Student: The target is a low molecular weight phosphatase family protein from an Elusimicrobiota bacterium.

Target sequence: MPAVLFVCRHNACRSQIAEALGRKLAPASWVIDSAGSHPTARTDPKARAILRRHGLGMRRRKPQGFAALGPRIWDFVVDISCEGAGRQVPAKNCLEWDLADPLDGPMDLYKRLYEELESRIRDLFRGIQAGLDDT

Starting minibinder: MSEFEKIAKELGLEEKLVEVIKLEGDEEYATIRFGDKELYVISKMDPDGKRYIVYDEDDNEIARLNEEELKEFLRSQ

Structure prediction before any mutation:
Amino acid sequence: MPAVLFVCRHNACRSQIAEALGRKLAPASWVIDSAGSHPTARTDPKARAILRRHGLGMRRRKPQGFAALGPRIWDFVVDISCEGAGRQVPAKNCLEWDLADPLDGPMDLYKRLYEELESRIRDLFRGIQAGLDDT
Amino acid sequence: MSEFEKIAKELGLEEKLVEVIKLEGDEEYATIRFGDKELYVISKMDPDGKRYIVYDEDDNEIARLNEEELKEFLRSQ
């Protein structure tokens, strides 16, 4: 079953939103998680707010680092502007997405980030599913 | 003054209101801290009135309330 990890610097906003969208858009059997290269103590409240507006939430109450991940080789690791740090996590495929941290910005930045992540995740998962169907 | 600031003031809970974030329309999101735990409340405008959905720190929806029920719920915390 596919395992997809989203990584950003803090695991407070971008990768958390991506994880929540991934859990919404993927079959329940897929493994979806997120982590940060430099996790902060607390998630971004505006990221929590935008997820709740869409009926989603964050599974964990605080960000996690790479050490909190179990011994797994991921099918995909998506590095969200984390300067290649996602390559520290064992993966079959590593992707890099250039999406800025909206920290301290207006809610419109969080809304645009959510929409961009949803679009990219739908495309990614469509490709993953197409690969499964071919086998 | 936001709706959650008004509610917190009415209940004497101003010091527990960690954050309020305005969303589109009249919807707001609030974090309320009781000791070591936080509760998250989002207001939503439904066709038949405003509703308040309460979540715990583990992403569980624990209540769906109208305004008076929310006040009673928060008093009980």
């Amino acid at each position: 079953m596919p395992a997809v990890l989203f990584v950003c610097r803090h695991n407070a906003c971008r990768s958390q939103i991506a994880e929540a969208l991934g859990r919404k858009l993927a079959p329940a059997s897929w493994v979806i998680d997120s982590a940060g290269s430099h996790p902060t103590a607390r998630t971004d409240p505006k990221a929590r707010a935008i997820l709740r507006r869409h009926g989603l939430g964050m599974r964990r109450r605080k960000p996690q680092g790479f050490a909190a991940l179990g011994p797994r080789i991921w099918d995909f690791v998506v590095d969200i502007s984390c300067e290649g740090a996602g390559r520290q996590v064992p993966a079959k495929n590593c992707l890099e997405w250039d999406l800025a941290d909206p920290l301290d910005g207006p809610m419109d930045l969080y809304k645009r980030l959510y929409e961009e992540l949803e679009s990219r995740i739908r495309d990614l998962f469509r490709g993953i599913q197409a690969g499964l169907d071919d086998t | 003054m936001s709706e959650f600031e008004k509610i917190a003031k009415e209940l004497g809970l101003e010091e527990k209101l960690v954050e309020v974030i305005k969303l589109e329309g009249d919807e707001e999101y609030a974090t309320i801290r009781f000791g070591d735990k936080e509760l998250y409340v989002i207001s939503k405008m439904d066709p038949d009135g405003k509703r308040y959905i309460v979540y715990d720190e583990d992403d569980n929806e624990i209540a769906r309330l109208n305004e008076e029920e929310l006040k009673e719920f928060l008093r009980s915390q």

Tutor: All structures and changes in binding here are predicted, not measured.

Student: What happens with Glu19Asp, Glu24Pro, Glu27Phe and Glu57Thr in the binder?

Tutor: That variant ranks far worse, with no reliable pose. In the starting design, our template, Glu19 forms a salt bridge with target Arg42, Glu24 with target Arg53 and Lys111, and Glu57 with target Arg61. Shortening one acid and removing two may cost those pairings.

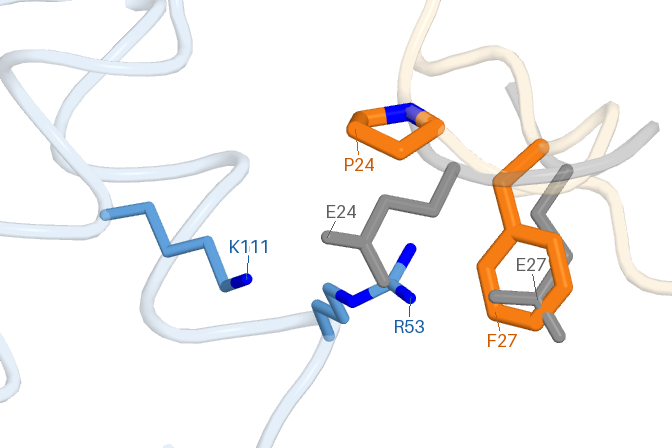
Glu24Pro and Glu27Phe by target Arg53 and Lys111, with old side chains gray, new ones orange and target residues blue. In every panel, a dashed line is a polar contact in that particular model; the text counts only contacts that most of the models share.

Student: What about Glu19Gln, Lys22Met, Glu27Gln and Tyr29Lys?

Tutor: They come out far behind in the prediction, and the pose is uncertain. Gln19 lacks the charge that pairs with target Arg42. Lys29 replaces a ring resting on target Ala49 and Arg52 with a positive charge that arginine could repel.

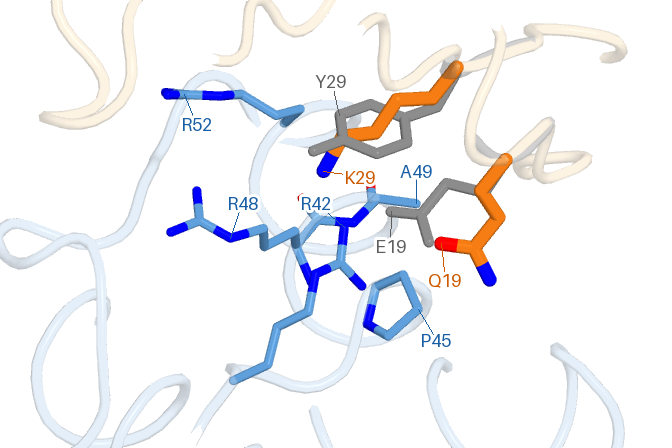
Tyr29Lys and Glu19Gln, overlaid on the earlier pose, near target Arg42, Ala49 and Arg52.

Student: And Glu3Phe alone?

Tutor: It is expected to enhance affinity and becomes the template. Neither side chain at this first-helix position steadily touches the target, and binder Ile42 loses its contact with target Arg53, so the contacts don't explain the gain.

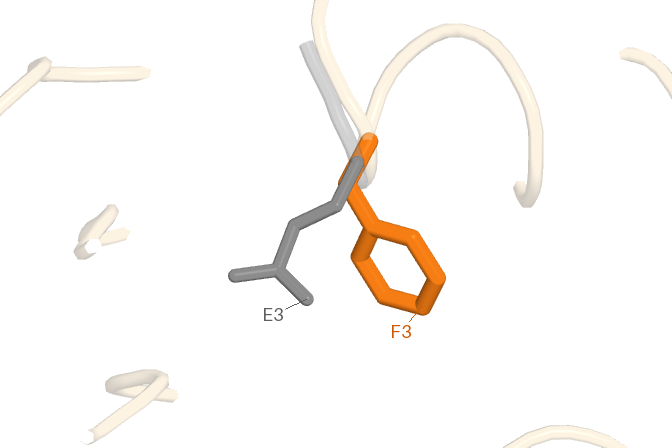
Glu3Phe, with no target residue close enough to draw.

Student: How do Tyr29His, Asp36Tyr, Glu38Met and Asp59Thr fare?

Tutor: They rank far worse, leaving no dependable pose. In the template, Tyr29 hydrogen-bonds to target Arg48, while Glu38 and Asp59 pair with target Arg42 and Arg52. A smaller ring and three fewer acids probably suit these arginines poorly.

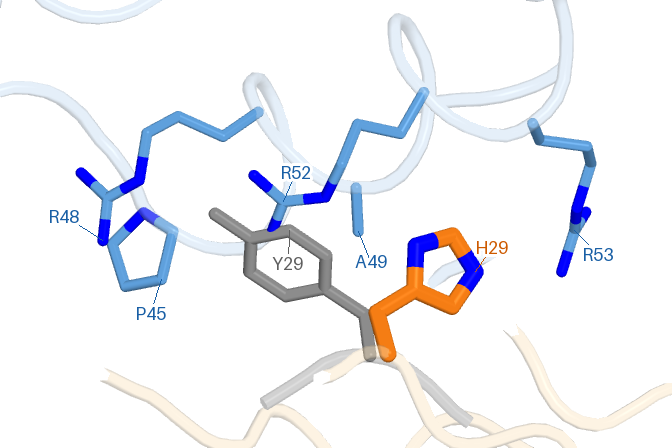
Tyr29His near target Arg48, Ala49 and Arg52.

Student: What if we make Glu27Asp, Glu38Ser, Ile42Phe and Tyr55His?

Tutor: They are expected to reduce affinity greatly, with no credible placement. Glu27 now bridges to target Arg53, which aspartate may not reach, and Ser38 has no charge for target Arg42. Binder Ile42 and Tyr55, both lying against target Arg52, also change shape.

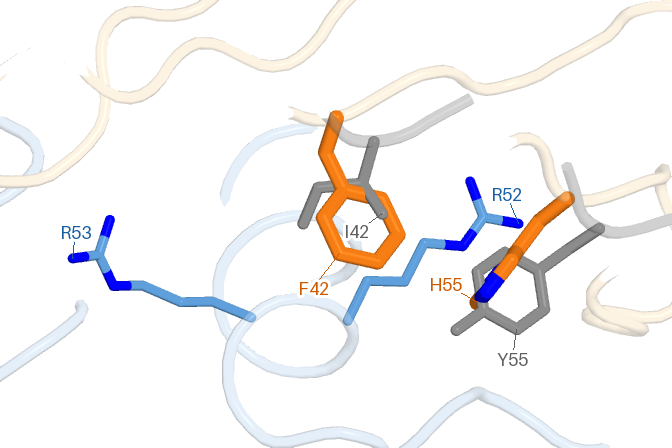
Ile42Phe and Tyr55His beside target Arg52 and Arg53.

Student: What does Lys44Met do?

Tutor: It ranks worse. This third-strand position has no lasting target contact before or after, so the interface offers no explanation.

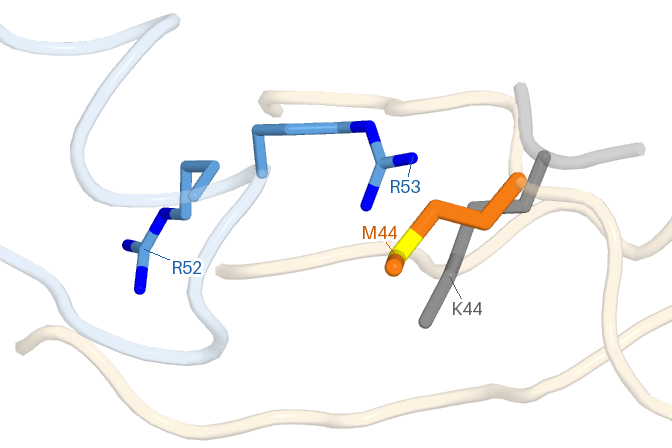
Lys44Met with target Arg52 and Arg53.

Student: How about Ile21Val, Glu27Asp, Glu57Asp and Glu61Pro?

Tutor: The variant falls far behind in the prediction, without a trustworthy pose. Ile21, on the first strand, nestles against target Lys46, Ala49 and Met107, where valine offers less surface. The acids facing target Arg53 and Arg61 shorten too, and proline may strain its loop. No single cause can be picked out.

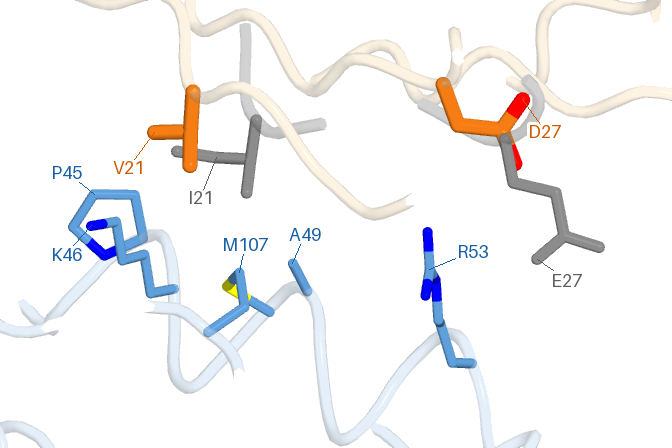
Ile21Val and Glu27Asp near target Lys46, Ala49, Arg53 and Met107.

Student: And Glu27Phe, Glu57Asp, Asp59Asn and Ser76Lys?

Tutor: These are expected to enhance affinity greatly, giving a new template. Phe27 trades a salt bridge for packing against target Arg52 and Arg53, whose long side chains and flat ends can accommodate a ring. Asn59 gives up the salt bridge to target Arg52 but hydrogen-bonds to it through its backbone, and also bonds to target Arg48 and the backbone of target Met58 and Arg60. An amide can both donate and accept hydrogen bonds, which may help.

Asp57 still touches target Arg61, without the salt bridge, and Lys76 makes no steady contact. Binder Tyr40 gains contact with target Arg48, while Tyr29 leaves target Arg52. The credit belongs to the set. Phe27 and Asp57 each appeared in a losing variant, so a group's result need not apply to every member.

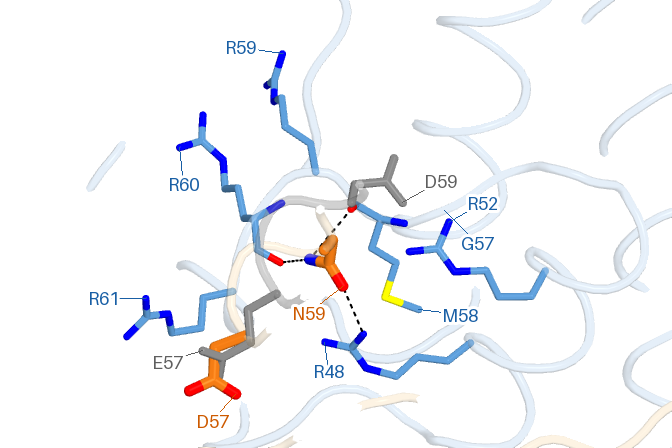
Asp59Asn and Glu57Asp near target Arg48, Arg52, Met58, Arg60 and Arg61.

Student: What of Glu19Arg, Leu23Tyr, Glu24Gln and Tyr29Gln?

Tutor: They rank far worse, and the pose is unresolved. Arg19 would put like charge opposite target Arg42, and Gln24 cannot form salt bridges. The packing of Leu23 on target Arg53 and Met107, and of Tyr29 on target Arg48 and Ala49, may also suffer.

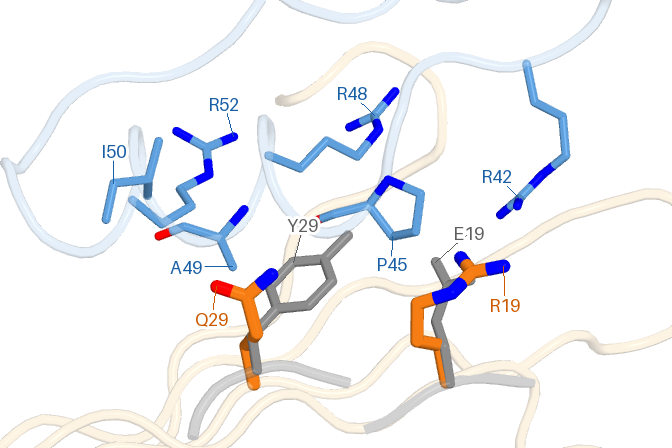
Glu19Arg and Tyr29Gln, overlaid on the earlier pose, near target Arg42, Arg48 and Ala49.

Student: Suppose we try Glu19Trp, Glu24Gly, Phe27Arg and Tyr55Ala?

Tutor: That is expected to reduce affinity sharply, with no clear pose. Two bridging acids disappear, as do two rings lying on target Arg52. Arg27 probably adds repulsion there.

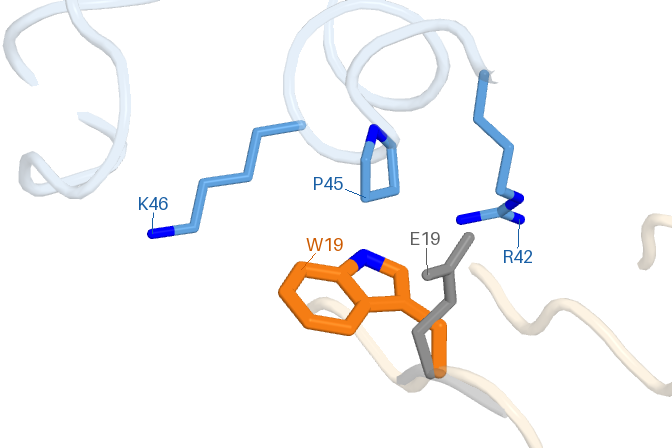
Glu19Trp, overlaid on the earlier pose, near target Arg42, Pro45 and Lys46.

Student: And Tyr29Asp, Glu38Tyr, Tyr55Ser and Asn59Asp?

Tutor: They come out far behind in the prediction, with placement uncertain. Two packing tyrosines become small polar residues, the acid at 38 facing target Arg42 goes, and Asp59 lacks asparagine's side-chain donor. Adding net negative charge appears insufficient by itself.

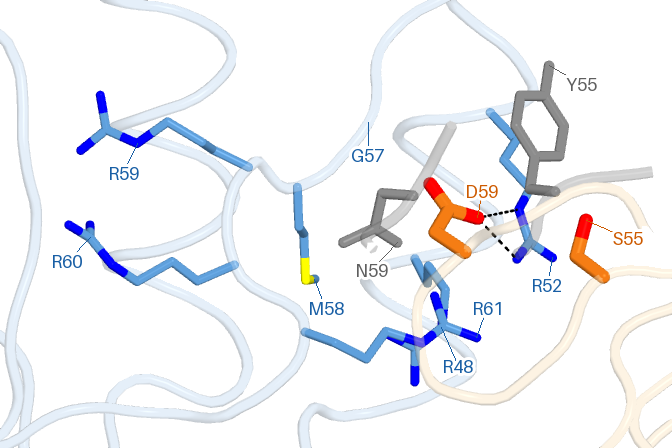
Asn59Asp and Tyr55Ser near target Arg48, Arg52, Met58 and Arg60.

Student: What does Lys44Met do on this template?

Tutor: It ranks worse here too, again with no steady target contact to account for it.

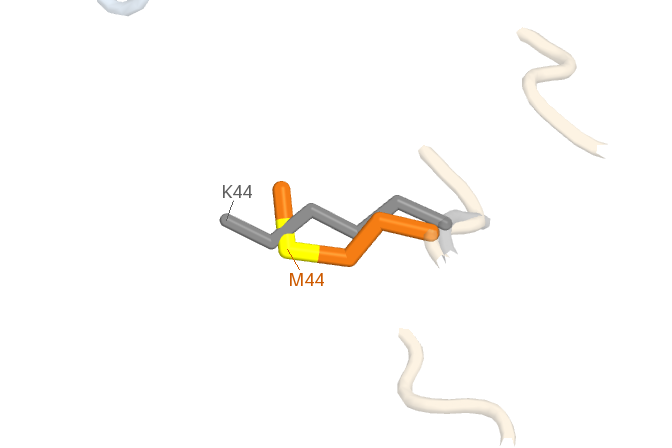
Lys44Met, with no target residue within drawing range.

Student: How do Glu24Lys, Ile42Val, Tyr55Trp and Asp57Pro do?

Tutor: They rank far worse and yield no convincing pose. Lys24 reverses the charge facing target Arg53 and Lys111. Val42 and Trp55 may fit target Arg52 less well, and Pro57 stiffens the loop touching target Arg61.

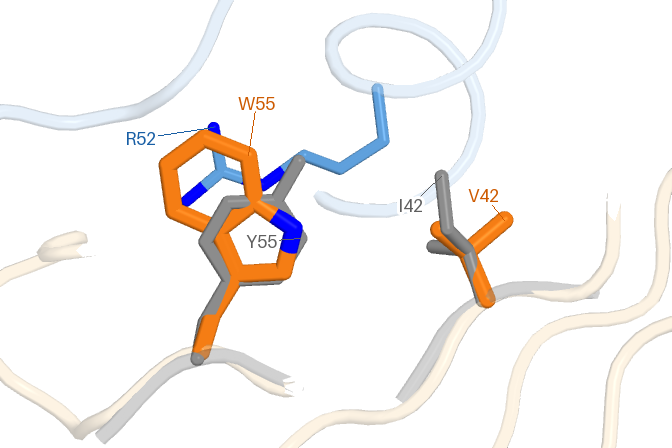
Tyr55Trp and Ile42Val, overlaid on the earlier pose, beside target Arg52.

Student: And Glu24Arg by itself?

Tutor: It is expected to reduce affinity greatly, and the pose becomes unreliable. This isolates position 24, where salt bridges to target Arg53 and Lys111 presumably give way to repulsion. Every variant removing this acid has ranked far worse, consistent with its charge mattering.

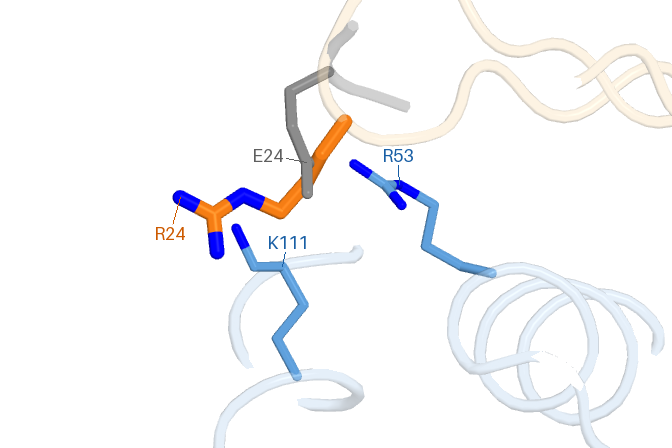
Glu24Arg, overlaid on the earlier pose, near target Arg53 and Lys111.

Student: What about Leu23Phe, Glu38Asp, Tyr40Phe and Tyr55Arg?

Tutor: The variant lands far behind in the prediction, lacking a dependable pose. Arg55 would bring positive charge to target Arg52. The subtler changes could matter too: more bulk by target Met107, less reach toward target Arg42, and one less hydroxyl by target Arg48.

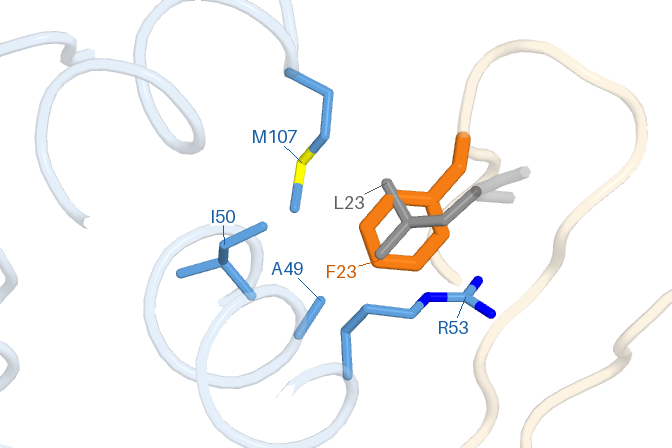
Leu23Phe near target Ala49, Arg53 and Met107.

Student: And Ile42Glu?

Tutor: It ranks worse. Isoleucine sits against target Arg52, whereas glutamate only grazes it and forms no salt bridge. Binder Tyr29 regains contact with that arginine, yet nonpolar packing seems more useful than charge at position 42.

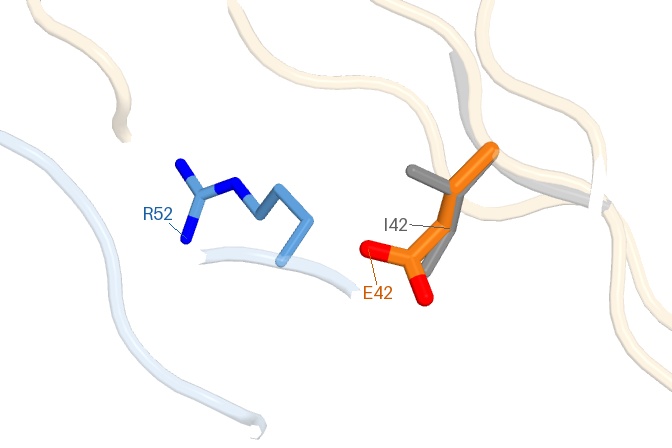
Ile42Glu beside target Arg52.

Student: What happens with Glu19Asn, Leu23Ile, Glu24Arg and Phe27Asn?

Tutor: They are expected to reduce affinity greatly, with no reliable pose. Glu24Arg did that alone, so we learn little about the others, though they remove the acid facing target Arg42 and alter the packing on target Arg53.

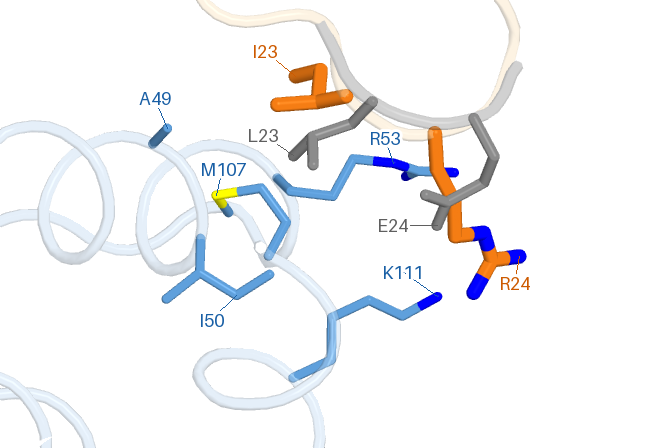
Leu23Ile and Glu24Arg, overlaid on the earlier pose, near target Arg53, Met107 and Lys111.

Student: How about Gly25Asp, Tyr40Glu, Lys44Met and Lys50Arg?

Tutor: They come out ahead in the prediction and form the new template. Asp25, at a loop position that had no steady contact, forms a salt bridge with target Arg53. Glu40 exchanges packing on target Arg48 for a salt bridge with target Arg52. Met44 and Arg50 have no stable target contacts.

Binder Tyr29 now rests on target Arg52, and Asn59 swaps its backbone bond to that arginine for another hydrogen bond and touches target Gly57. Ile21 loses target Lys46, and Glu24 loses target Lys111. The new bridges plausibly outweigh these losses and Lys44Met, which twice ranked worse alone, but neither bridge is tested separately.

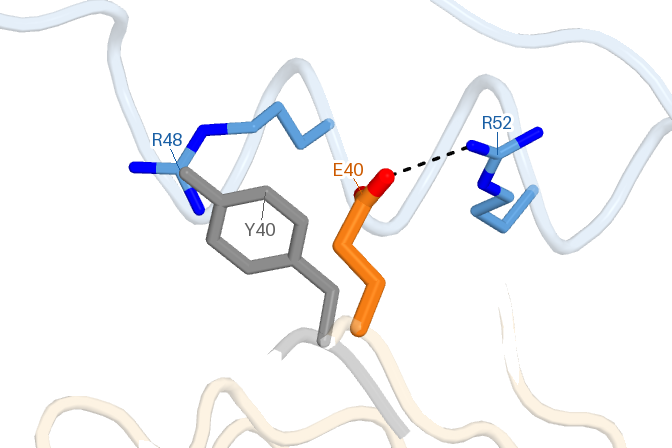
Tyr40Glu near target Arg48 and Arg52.

Student: And Asp25Ala, Phe27Tyr, Glu40Trp and Asn59Gln?

Tutor: They rank far worse, with no trustworthy pose. Both newly added acids are gone, Tyr27 adds a hydroxyl by target Arg52 and Arg53, and the longer Gln59 may misplace the hydrogen bond to target Arg52.

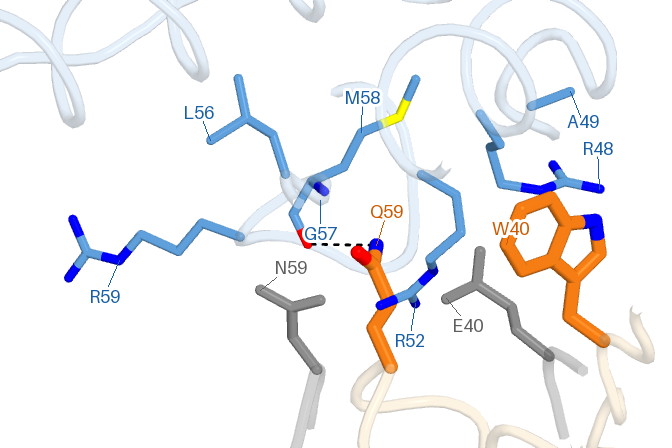
Asn59Gln and Glu40Trp near target Arg48, Arg52 and Gly57.

Student: Which design is best overall?

Tutor: The template carrying Glu3Phe, Gly25Asp, Glu27Phe, Tyr40Glu, Lys44Met, Lys50Arg, Glu57Asp, Asp59Asn and Ser76Lys. It ranks far better than the start, and its interface is confidently predicted.

Final sequence: MSFFEKIAKELGLEEKLVEVIKLEDDFEYATIRFGDKELEVISMMDPDGRRYIVYDDDNNEIARLNEEELKEFLRKQ

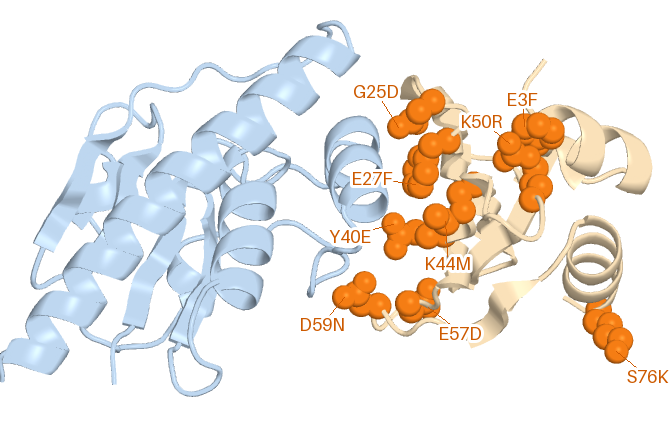
The final complex, with the target pale blue, the binder pale orange and changed side chains as orange spheres.

Student: So what does this target want from a binder?

Tutor: The predictions favor well-placed acids and close packing around its arginines. In the final model, binder Glu19 pairs with target Arg42 and Arg48, Glu38 with target Arg42 and Arg61, Asp25 with target Arg53, Glu40 with target Arg52, and Asp57 with target Arg61.

Aromatic or aliphatic side chains at binder positions 27, 29, 42 and 55 lie against target Arg52, while Asn59 supplies a hydrogen bond. Binder Ile21 covers target Pro45 and Ala49, and Leu23 covers target Arg53 and Met107. Most of these preferences are inferred from contacts and grouped mutations.

The predictions argue against stripping several acids or rings at once, and against positive charge facing these arginines. The clearest warnings are at binder positions 24 and 42. Keep Glu24 acidic, although it drops out of the final model's main contacts, and keep Ile42 nonpolar, since an acid near an arginine does not always pair with it.